# A nanobody on a small Pseudomonas protein: which mutations help?

The target is a DUF2511 domain-containing protein from Pseudomonas, and the binder is a nanobody, a single antibody domain. Here are the two chains.

Target: MIQGLKFTVITVCVLAAFNCAAGTKTQTVSRVDFAEAWPFTVDSVDLTCEGPSPKALARTDDGTVYALNGSARSAAKSRGWADGRDITKPSPTMPSVKMDYSNIVQIAQELCQGS

Starting nanobody: EVQLVESGGGLVQPGGSLRLSCAASGRVSSLEAMAWFRQAPGQEREFVAGINLKSGETLYADSVRGRFTNSRDNSKNTLYLQMNSLRAEDTAVYYCAASLIPNLERVRRTERIHYWGQGTLVTVSS

Modelled complex:
């Protein structure tokens, strides 16, 4: 009778970890990954995706979620997401426009493909 | 989607040579790096060689430096691995890999690879 209780506790911990992993696929990207091509004013972001109209998202350390593509921006008001351009640096060659981050959008969108 | 198709694997004697090819197709314009990994039976995938697609910078695992050479044909989106002076310990399944991340030191890690080929077997045996 006594040994069965310890086994149950271990099972609960495994299920909790499994449920967290199953809930969201993420990939952290940082300035080190991109060097001079790094487009954001912060040093790293956690990328996520919501499908099937893939909504590319970035979360900063303070917990703010930023919409990175048009699909995500269209839902941003109802979801409470900020605009990813708010944390994007001006282009070094044309400061009136923001740096391109299309490859980061593609990284995030691949997280929706997780089959 | 990006598809990677390897070819050129086979059986070779120690001291021999093989050339592997990897054809990339689909949405290839966003790729920043390509690489070769290998996996021997019972082992994890290990980095072999990488190339930055914009700068042409290369990086090699110490175990293959001086014996293996990455090169590419940009007009065909094809990566090559020339493998010379092959040894029994080079026996593995070789995987083509591609990344949306440009830093080659980062793409040595499998977590930084976004696209994988199916693999081609290289056997080095007497």
């Amino acid at each position: 009778m006594i040994q069965g209780l310890k086994f149950t506790v271990i099972t609960v911990c495994v299920l909790a970890a499994f449920n967290c992993a199953a809930g969201t696929k993420t990939q952290t990207v940082s300035r080190v990954d991109f060097a001079e091509a790094w487009p954001f004013t912060v040093d790293s972001v956690d990328l996520t995706c919501e499908g099937p109209s893939p909504k590319a998202l970035a979360r900063t350390d303070d917990g703010t979620v930023y919409a990175l593509n048009g699909s995500a921006r269209s839902a941003a008001k109802s979801r409470g997401w900020a605009d990813g351009r708010d944390i994007t640096k001006p282009s070094p060659t044309m400061p009136s426009v923001k740096m391109d981050y299309s490859n980061i959008v593609q990284i995030a969108q691949e997280l929706c493909q997780g089959s | 989607e990006v598809q990677l198709v390897e070819s050129g694997g086979g059986l070779v004697q120690p001291g021999g040579s093989l050339r592997l090819s990897c054809a990339a197709s689909g949405r290839v314009s966003s790729l920043e790096a390509m690489a070769w990994f290998r996996q021997a039976p019972g082992q994890e995938r290990e980095f072999v060689a990488g190339i930055n697609l914009k700068s042409g910078e290369t990086l090699y695992a110490d175990s293959v430096r001086g014996r293996f050479t990455n090169s590419r044909d940009n007009s065909k989106n094809t990566l090559y691995l020339q493998m010379n002076s092959l040894r029994a310990e080079d026996t593995a399944v070789y995987y083509c890999a591609a990344s949306l991340i440009p830093n080659l030191e980062r793409v040595r890690r499998t977590e930084r690879i976004h696209y994988w080929g199916q693999g081609t077997l290289v056997t080095v045996s007497s």

Binder residues are numbered straight along the chain, not by an antibody scheme. Every structure and every verdict below is computed from a modelled interface; nothing here has been measured.

How does the starting design sit? Its long CDR3 does most of the work. Binder L100 lies against target Q106 and I107, on a helix. Binder I101 and P102 cover target D33 and F34, on another helix. Binder N103 hydrogen-bonds to the backbone of target V32 through its side chain, and pairs backbone to backbone with target D33. Binder R106 and R112 both form salt bridges with D33, and R112 also reaches the backbone of target T28. Binder H114 bonds to target Q27 and rests on I107, while binder Y115 bonds to target Q106 and E110. From CDR1, binder S30 adds a hydrogen bond to Q106. One awkward spot is binder E1, whose negative charge lies close to that of target E110.

This design is the first reference. A mutant that is predicted to bind better replaces it; otherwise the reference stays.

## V28I

Binder V28 sits in CDR1 and has no steady contact with the target. The mutation adds a little greasy bulk. How does V28I affect the thermodynamic favourability of binding?

Result: it is predicted to be about unchanged, and the reference stays. I28 has no steady target contact either. Presumably a small change in size matters little where the side chain meets nothing on the target.

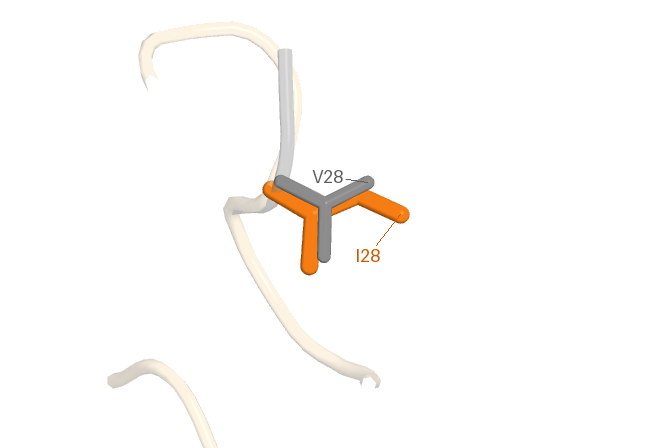
V28I in close-up, with the old side chain in gray and the new one in orange; no target residue, which would be blue, is close enough to be drawn. The close-ups each come from a single predicted structure, whose polar contacts are dashed; some don't hold up in repeat predictions, and the text doesn't count them.

## S30L

Binder S30, also in CDR1, is small and polar, and it hydrogen-bonds to target Q106. Leucine cannot make that bond with its side chain. Would you be able to tell whether S30L damages the interface?

Result: no, it likely benefits binding, and the mutant becomes the new reference. L30 now rests on target S102 and Q106, and its backbone hydrogen-bonds to target N103. Binder L100 also gains a backbone hydrogen bond to target N103, while binder Y115 loses its bond to Q106 and keeps the one to E110. The likely reason is that a larger, greasy side chain covers more of this helix than serine can.

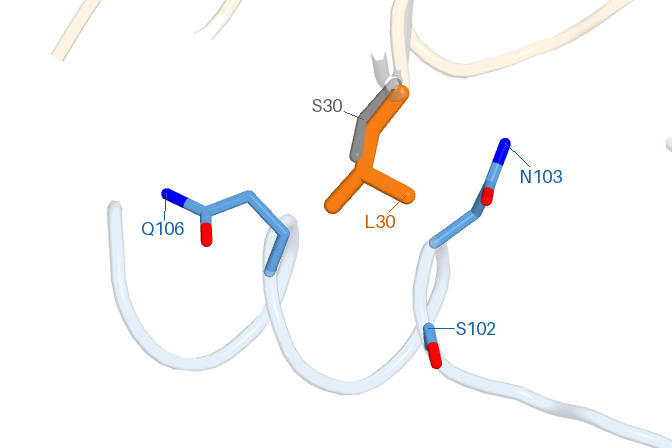
S30L in close-up, with target residues S102, N103 and Q106.

## P102G and R106H

Two CDR3 mutations arrive together. In the reference, binder P102 packs against target F34, and binder R106 lies along V32 and D33 with a salt bridge to D33. Glycine removes a side chain; histidine is shorter than arginine and often uncharged. Classify the pair's effect on interface affinity: enhancing, neutral or detrimental?

Result: detrimental, by a wide margin, according to the prediction. The reference stays. The model finds no placement it trusts, so there are no new contacts to read. Weakening the charge opposite D33 may contribute, but the pair does not show which mutation does the harm.

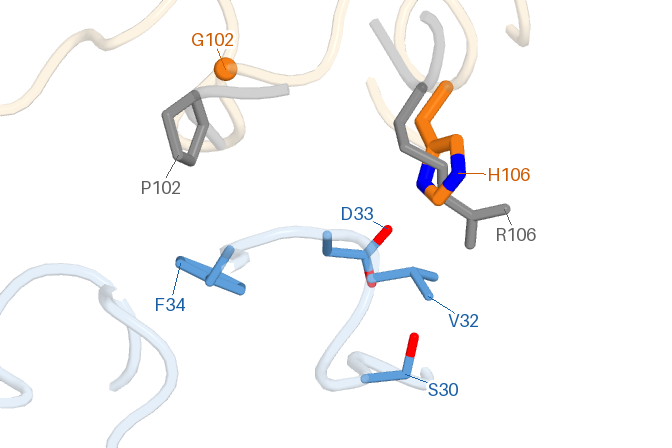
R106H and P102G in close-up, with target residues S30, V32, D33 and F34.

## E105D

Binder E105 sits in CDR3 without a steady target contact. Aspartate keeps the negative charge on a shorter side chain. What does E105D do to the favourability of binding?

Result: it is predicted to be essentially unaffected, so the reference is kept. D105 makes no steady contact with the target either. With the charge preserved and no partner to lose, a small effect is what one would expect.

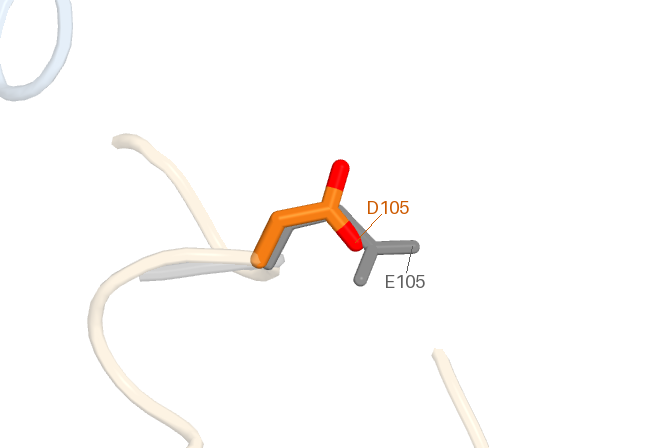
E105D in close-up; no target residue is close enough to be drawn.

## P102D and Y115S

Binder P102 still packs against target F34. Binder Y115, near the end of CDR3, rests on target E110 and hydrogen-bonds to it. One mutation brings in a negative charge, and the other swaps a large aromatic side chain for a tiny polar one. Can you say whether the pair damages the interface?

Result: yes, binding likely suffers, and badly. The reference is unchanged. No reliable pose emerges for the mutant. An acidic side chain is probably a poor match for the aromatic ring of F34, though the loss of tyrosine could matter as much; the two are not separated here.

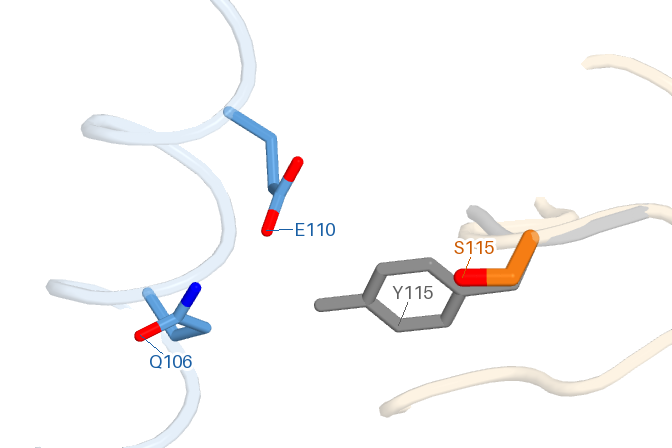
Y115S in close-up, the variant laid onto the earlier design's pose, with target residues Q106 and E110.

## I101W

Binder I101 lies in CDR3 against target D33 and F34. Tryptophan is also hydrophobic, but much larger. Is I101W enhancing, neutral or detrimental to interface affinity?

Result: detrimental, with a large predicted loss. The reference holds its place. The model no longer settles on a dependable arrangement. This is a single mutation, so the loss belongs to it, and the likely reason is size: the space that holds isoleucine may not admit a double ring.

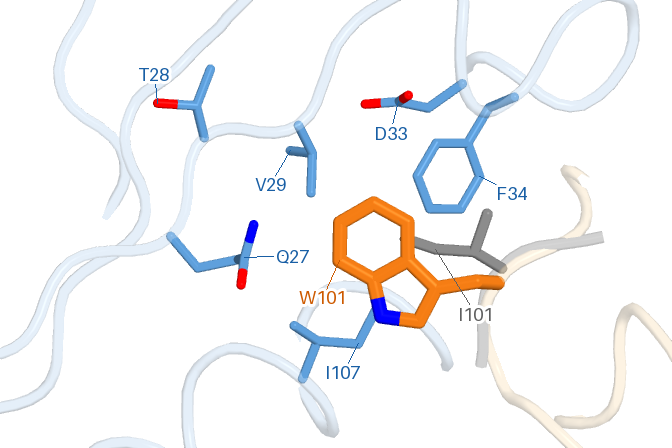
I101W in close-up, with target residues Q27, T28, V29, D33, F34 and I107.

## L30W

Binder L30 rests on target S102 and Q106, with a backbone hydrogen bond to target N103. Tryptophan offers still more surface. Does binding become more or less favourable with L30W?

Result: it goes down, a plain predicted loss but not a collapse, and the reference remains. W30 does pack on target S102, N103 and Q106. However, its backbone bond to target N103 is gone, as are the bonds that binder E32 and L100 make to that same residue. The bulk of tryptophan may cost more in displaced neighbours than it earns in packing.

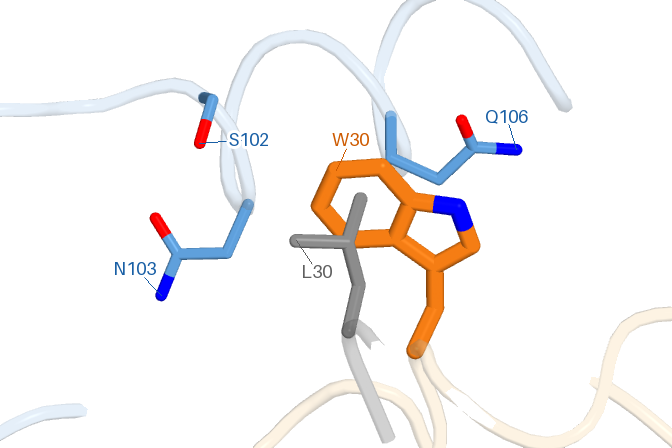
L30W in close-up, with target residues S102, N103 and Q106.

## Y115H

Binder Y115 hydrogen-bonds to target E110 and packs against it. Histidine is smaller, still aromatic and more polar. Does Y115H harm the interface between this binder and the target?

Result: no, the prediction is that binding improves, and this mutant is the new reference. H115 keeps the hydrogen bond to E110 but no longer packs on it. The contacts alone do not explain the gain. One tentative reading is that a smaller polar ring keeps the useful bond with less bulk.

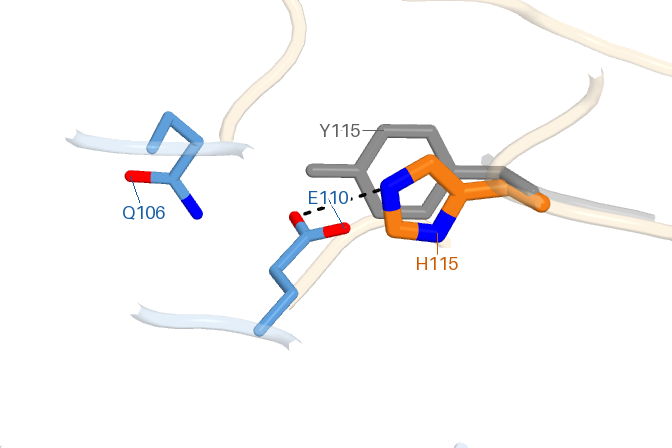
Y115H in close-up, with target residues Q106 and E110.

## L30I and P102F

Binder L30 packs on target Q106 and holds target N103 through its backbone; binder P102 packs on F34. Isoleucine moves the branch point of the side chain closer to the backbone, and phenylalanine replaces a compact ring with a broad aromatic one. How would you class the pair: enhancing, neutral or detrimental?

Result: detrimental, and the predicted drop is large. The reference carries on. The model offers no pose worth trusting. Phenylalanine's extra size at 102 is a plausible culprit, but L30I comes with it, so neither can be blamed alone.

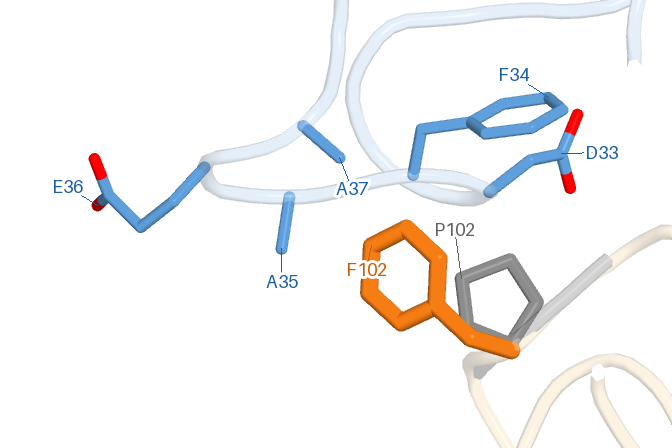
P102F in close-up, the variant laid onto the earlier design's pose, with target residues D33, F34, A35, E36 and A37.

## L100K and N103Y

Binder L100 packs on target Q106 and I107, and its backbone bonds to target N103. Binder N103 reaches the backbone of target V32 with its side chain, pairs with D33 through its backbone and packs on D33. Lysine brings a positive charge, tyrosine a large ring. Where does the favourability of binding go?

Result: sharply down, by prediction, and the reference stays put. The mutant's interface cannot be modelled with confidence. A charged lysine probably sits poorly against I107, but the pair leaves each mutation's share open.

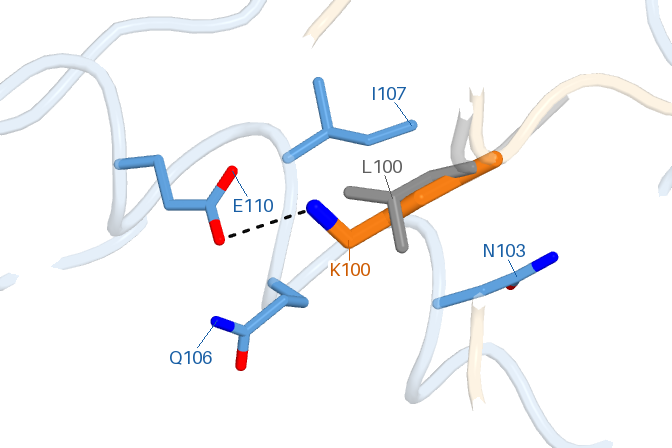
L100K in close-up, with target residues N103, Q106, I107 and E110.

## A33I and T110P

Binder A33 in CDR1 and T110 in CDR3 both lack steady contact with the target. Isoleucine adds bulk; proline stiffens the chain. Would you expect this pair to damage the interface?

Result: no, binding is predicted to improve, and the mutant becomes the reference. Neither new residue gains a steady contact, although binder L30 now packs on target N103 as well. That small change hardly accounts for the result. A steadier loop shape is possible, but the credit cannot be divided between the two.

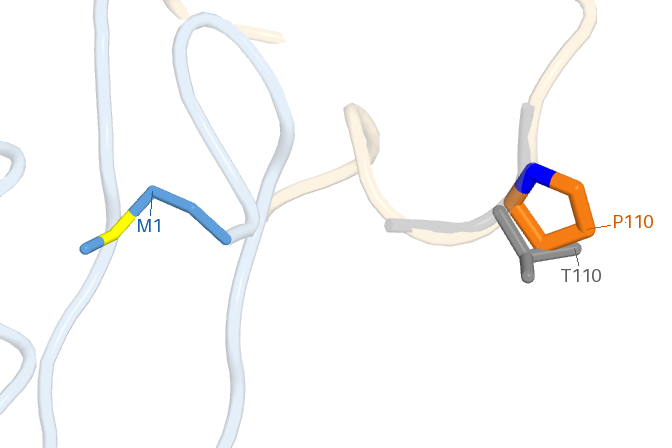
T110P in close-up, with target residue M1.

## L100I and I101L

These neighbours in CDR3 trade identities. Binder L100 covers target Q106 and I107 and bonds to target N103 through its backbone; binder I101 covers D33 and F34. Size and greasiness stay the same, and only the branching changes. Enhancing, neutral or detrimental?

Result: detrimental, by a large predicted margin, with the reference retained. No convincing pose survives. Since hydrophobicity is unchanged, side-chain shape is the likely issue, at one position or both.

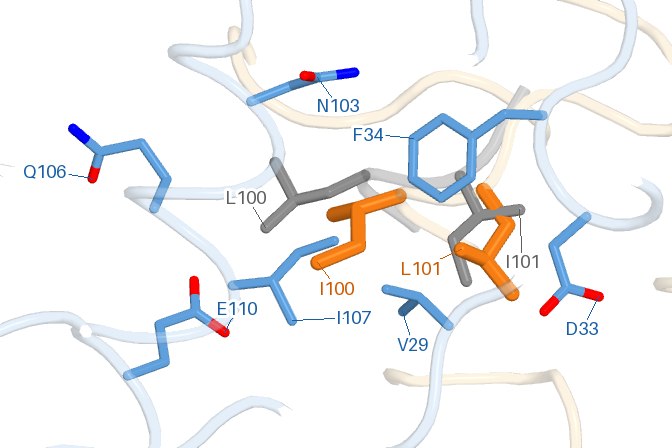
L100I and I101L in close-up, with target residues V29, D33, F34, N103, Q106, I107 and E110.

## N103Y

Here N103Y stands alone. Binder N103 still bonds to the backbone of target V32, pairs with the backbone of D33 and packs on D33. How does this one mutation shift the favourability of binding?

Result: it goes far down in the prediction, and the reference is not replaced. Y103 keeps only a marginal touch on target V32 and D33, and the hydrogen bonds are gone. Tyrosine is probably too large to sit where asparagine does. The mutation is damaging by itself, which leaves the effect of L100K in the earlier pair unknown.

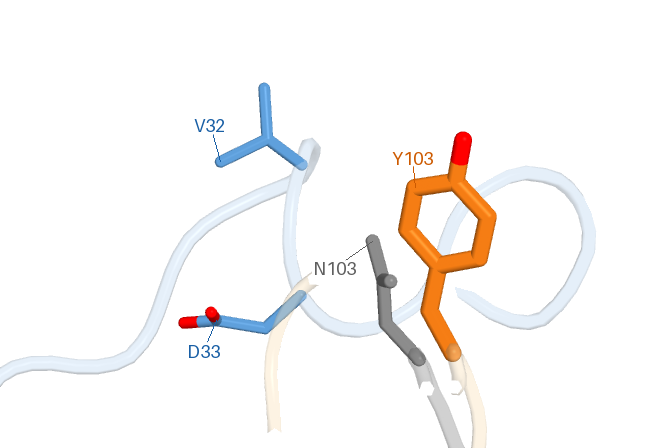
N103Y in close-up, with target residues V32 and D33.

## E32A

Binder E32, in CDR1, hydrogen-bonds to target N103. Alanine cannot do so with its side chain. Can you tell whether E32A damages the interface?

Result: no, binding likely holds at about the same level, and the reference stays. A32 makes only slight contact with target N103, and the backbone pairing between binder N103 and target D33 also disappears from the model. That these losses cost so little suggests that the E32 bond contributes modestly at most.

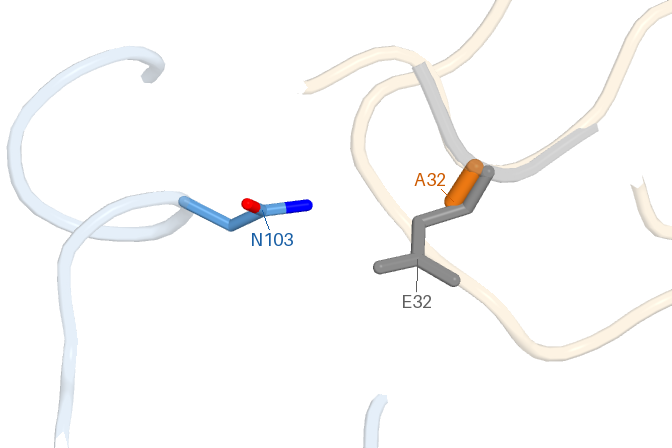
E32A in close-up, with target residue N103.

## H115R

Binder H115 hydrogen-bonds to target E110. Arginine carries a full positive charge, opposite to that of E110. Classify H115R: enhancing, neutral or detrimental to affinity?

Result: detrimental, with a large predicted loss, so the reference stands. R115 does form a salt bridge with E110, so the listed contacts do not explain the drop. Arginine's greater length and bulk may not fit here, whatever its charge gains.

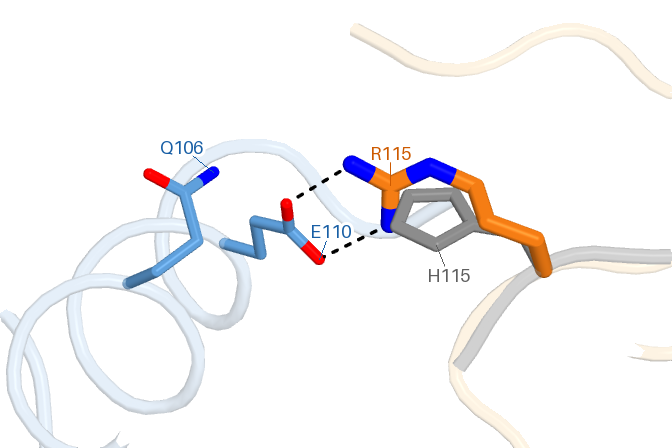
H115R in close-up, with target residues Q106 and E110.

## The best design and what this target wants

The overall best is the reference that carries S30L, Y115H, A33I and T110P. It is predicted to bind far better than the starting nanobody.

Best design: EVQLVESGGGLVQPGGSLRLSCAASGRVSLLEIMAWFRQAPGQEREFVAGINLKSGETLYADSVRGRFTNSRDNSKNTLYLQMNSLRAEDTAVYYCAASLIPNLERVRRPERIHHWGQGTLVTVSS

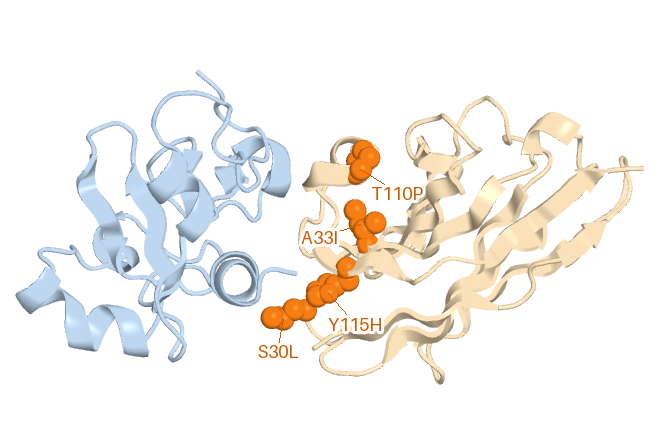
The whole final complex, with the target in pale blue, the binder in pale orange, and the side chains that differ from the start as orange spheres.

The predictions favor a binder that covers two helical patches of the target. Along target S102, N103, Q106 and I107, they favor medium-sized greasy side chains: leucine at binder 30, where serine does less and tryptophan is too much, and leucine at 100, where both replacements fail but only in company. Against target D33 and F34, they favor isoleucine at 101 and asparagine at 103; tryptophan at 101 and tyrosine at 103 are each damaging alone.

Proline at 102 and arginine at 106 look worth keeping, with some doubt, since they change only alongside other mutations. R112 and H114 keep their polar contacts in the best design but are never tested. Near target E110, histidine at 115 is favored over tyrosine and arginine, a reminder that a salt bridge does not guarantee a better interface.

Small changes at 28 and 105, away from the target, matter little, and E32 appears replaceable. A33I with T110P helps as a pair, for reasons the contacts do not reveal. Above all, the predictions advise against oversized side chains in the tightly packed centre of CDR3.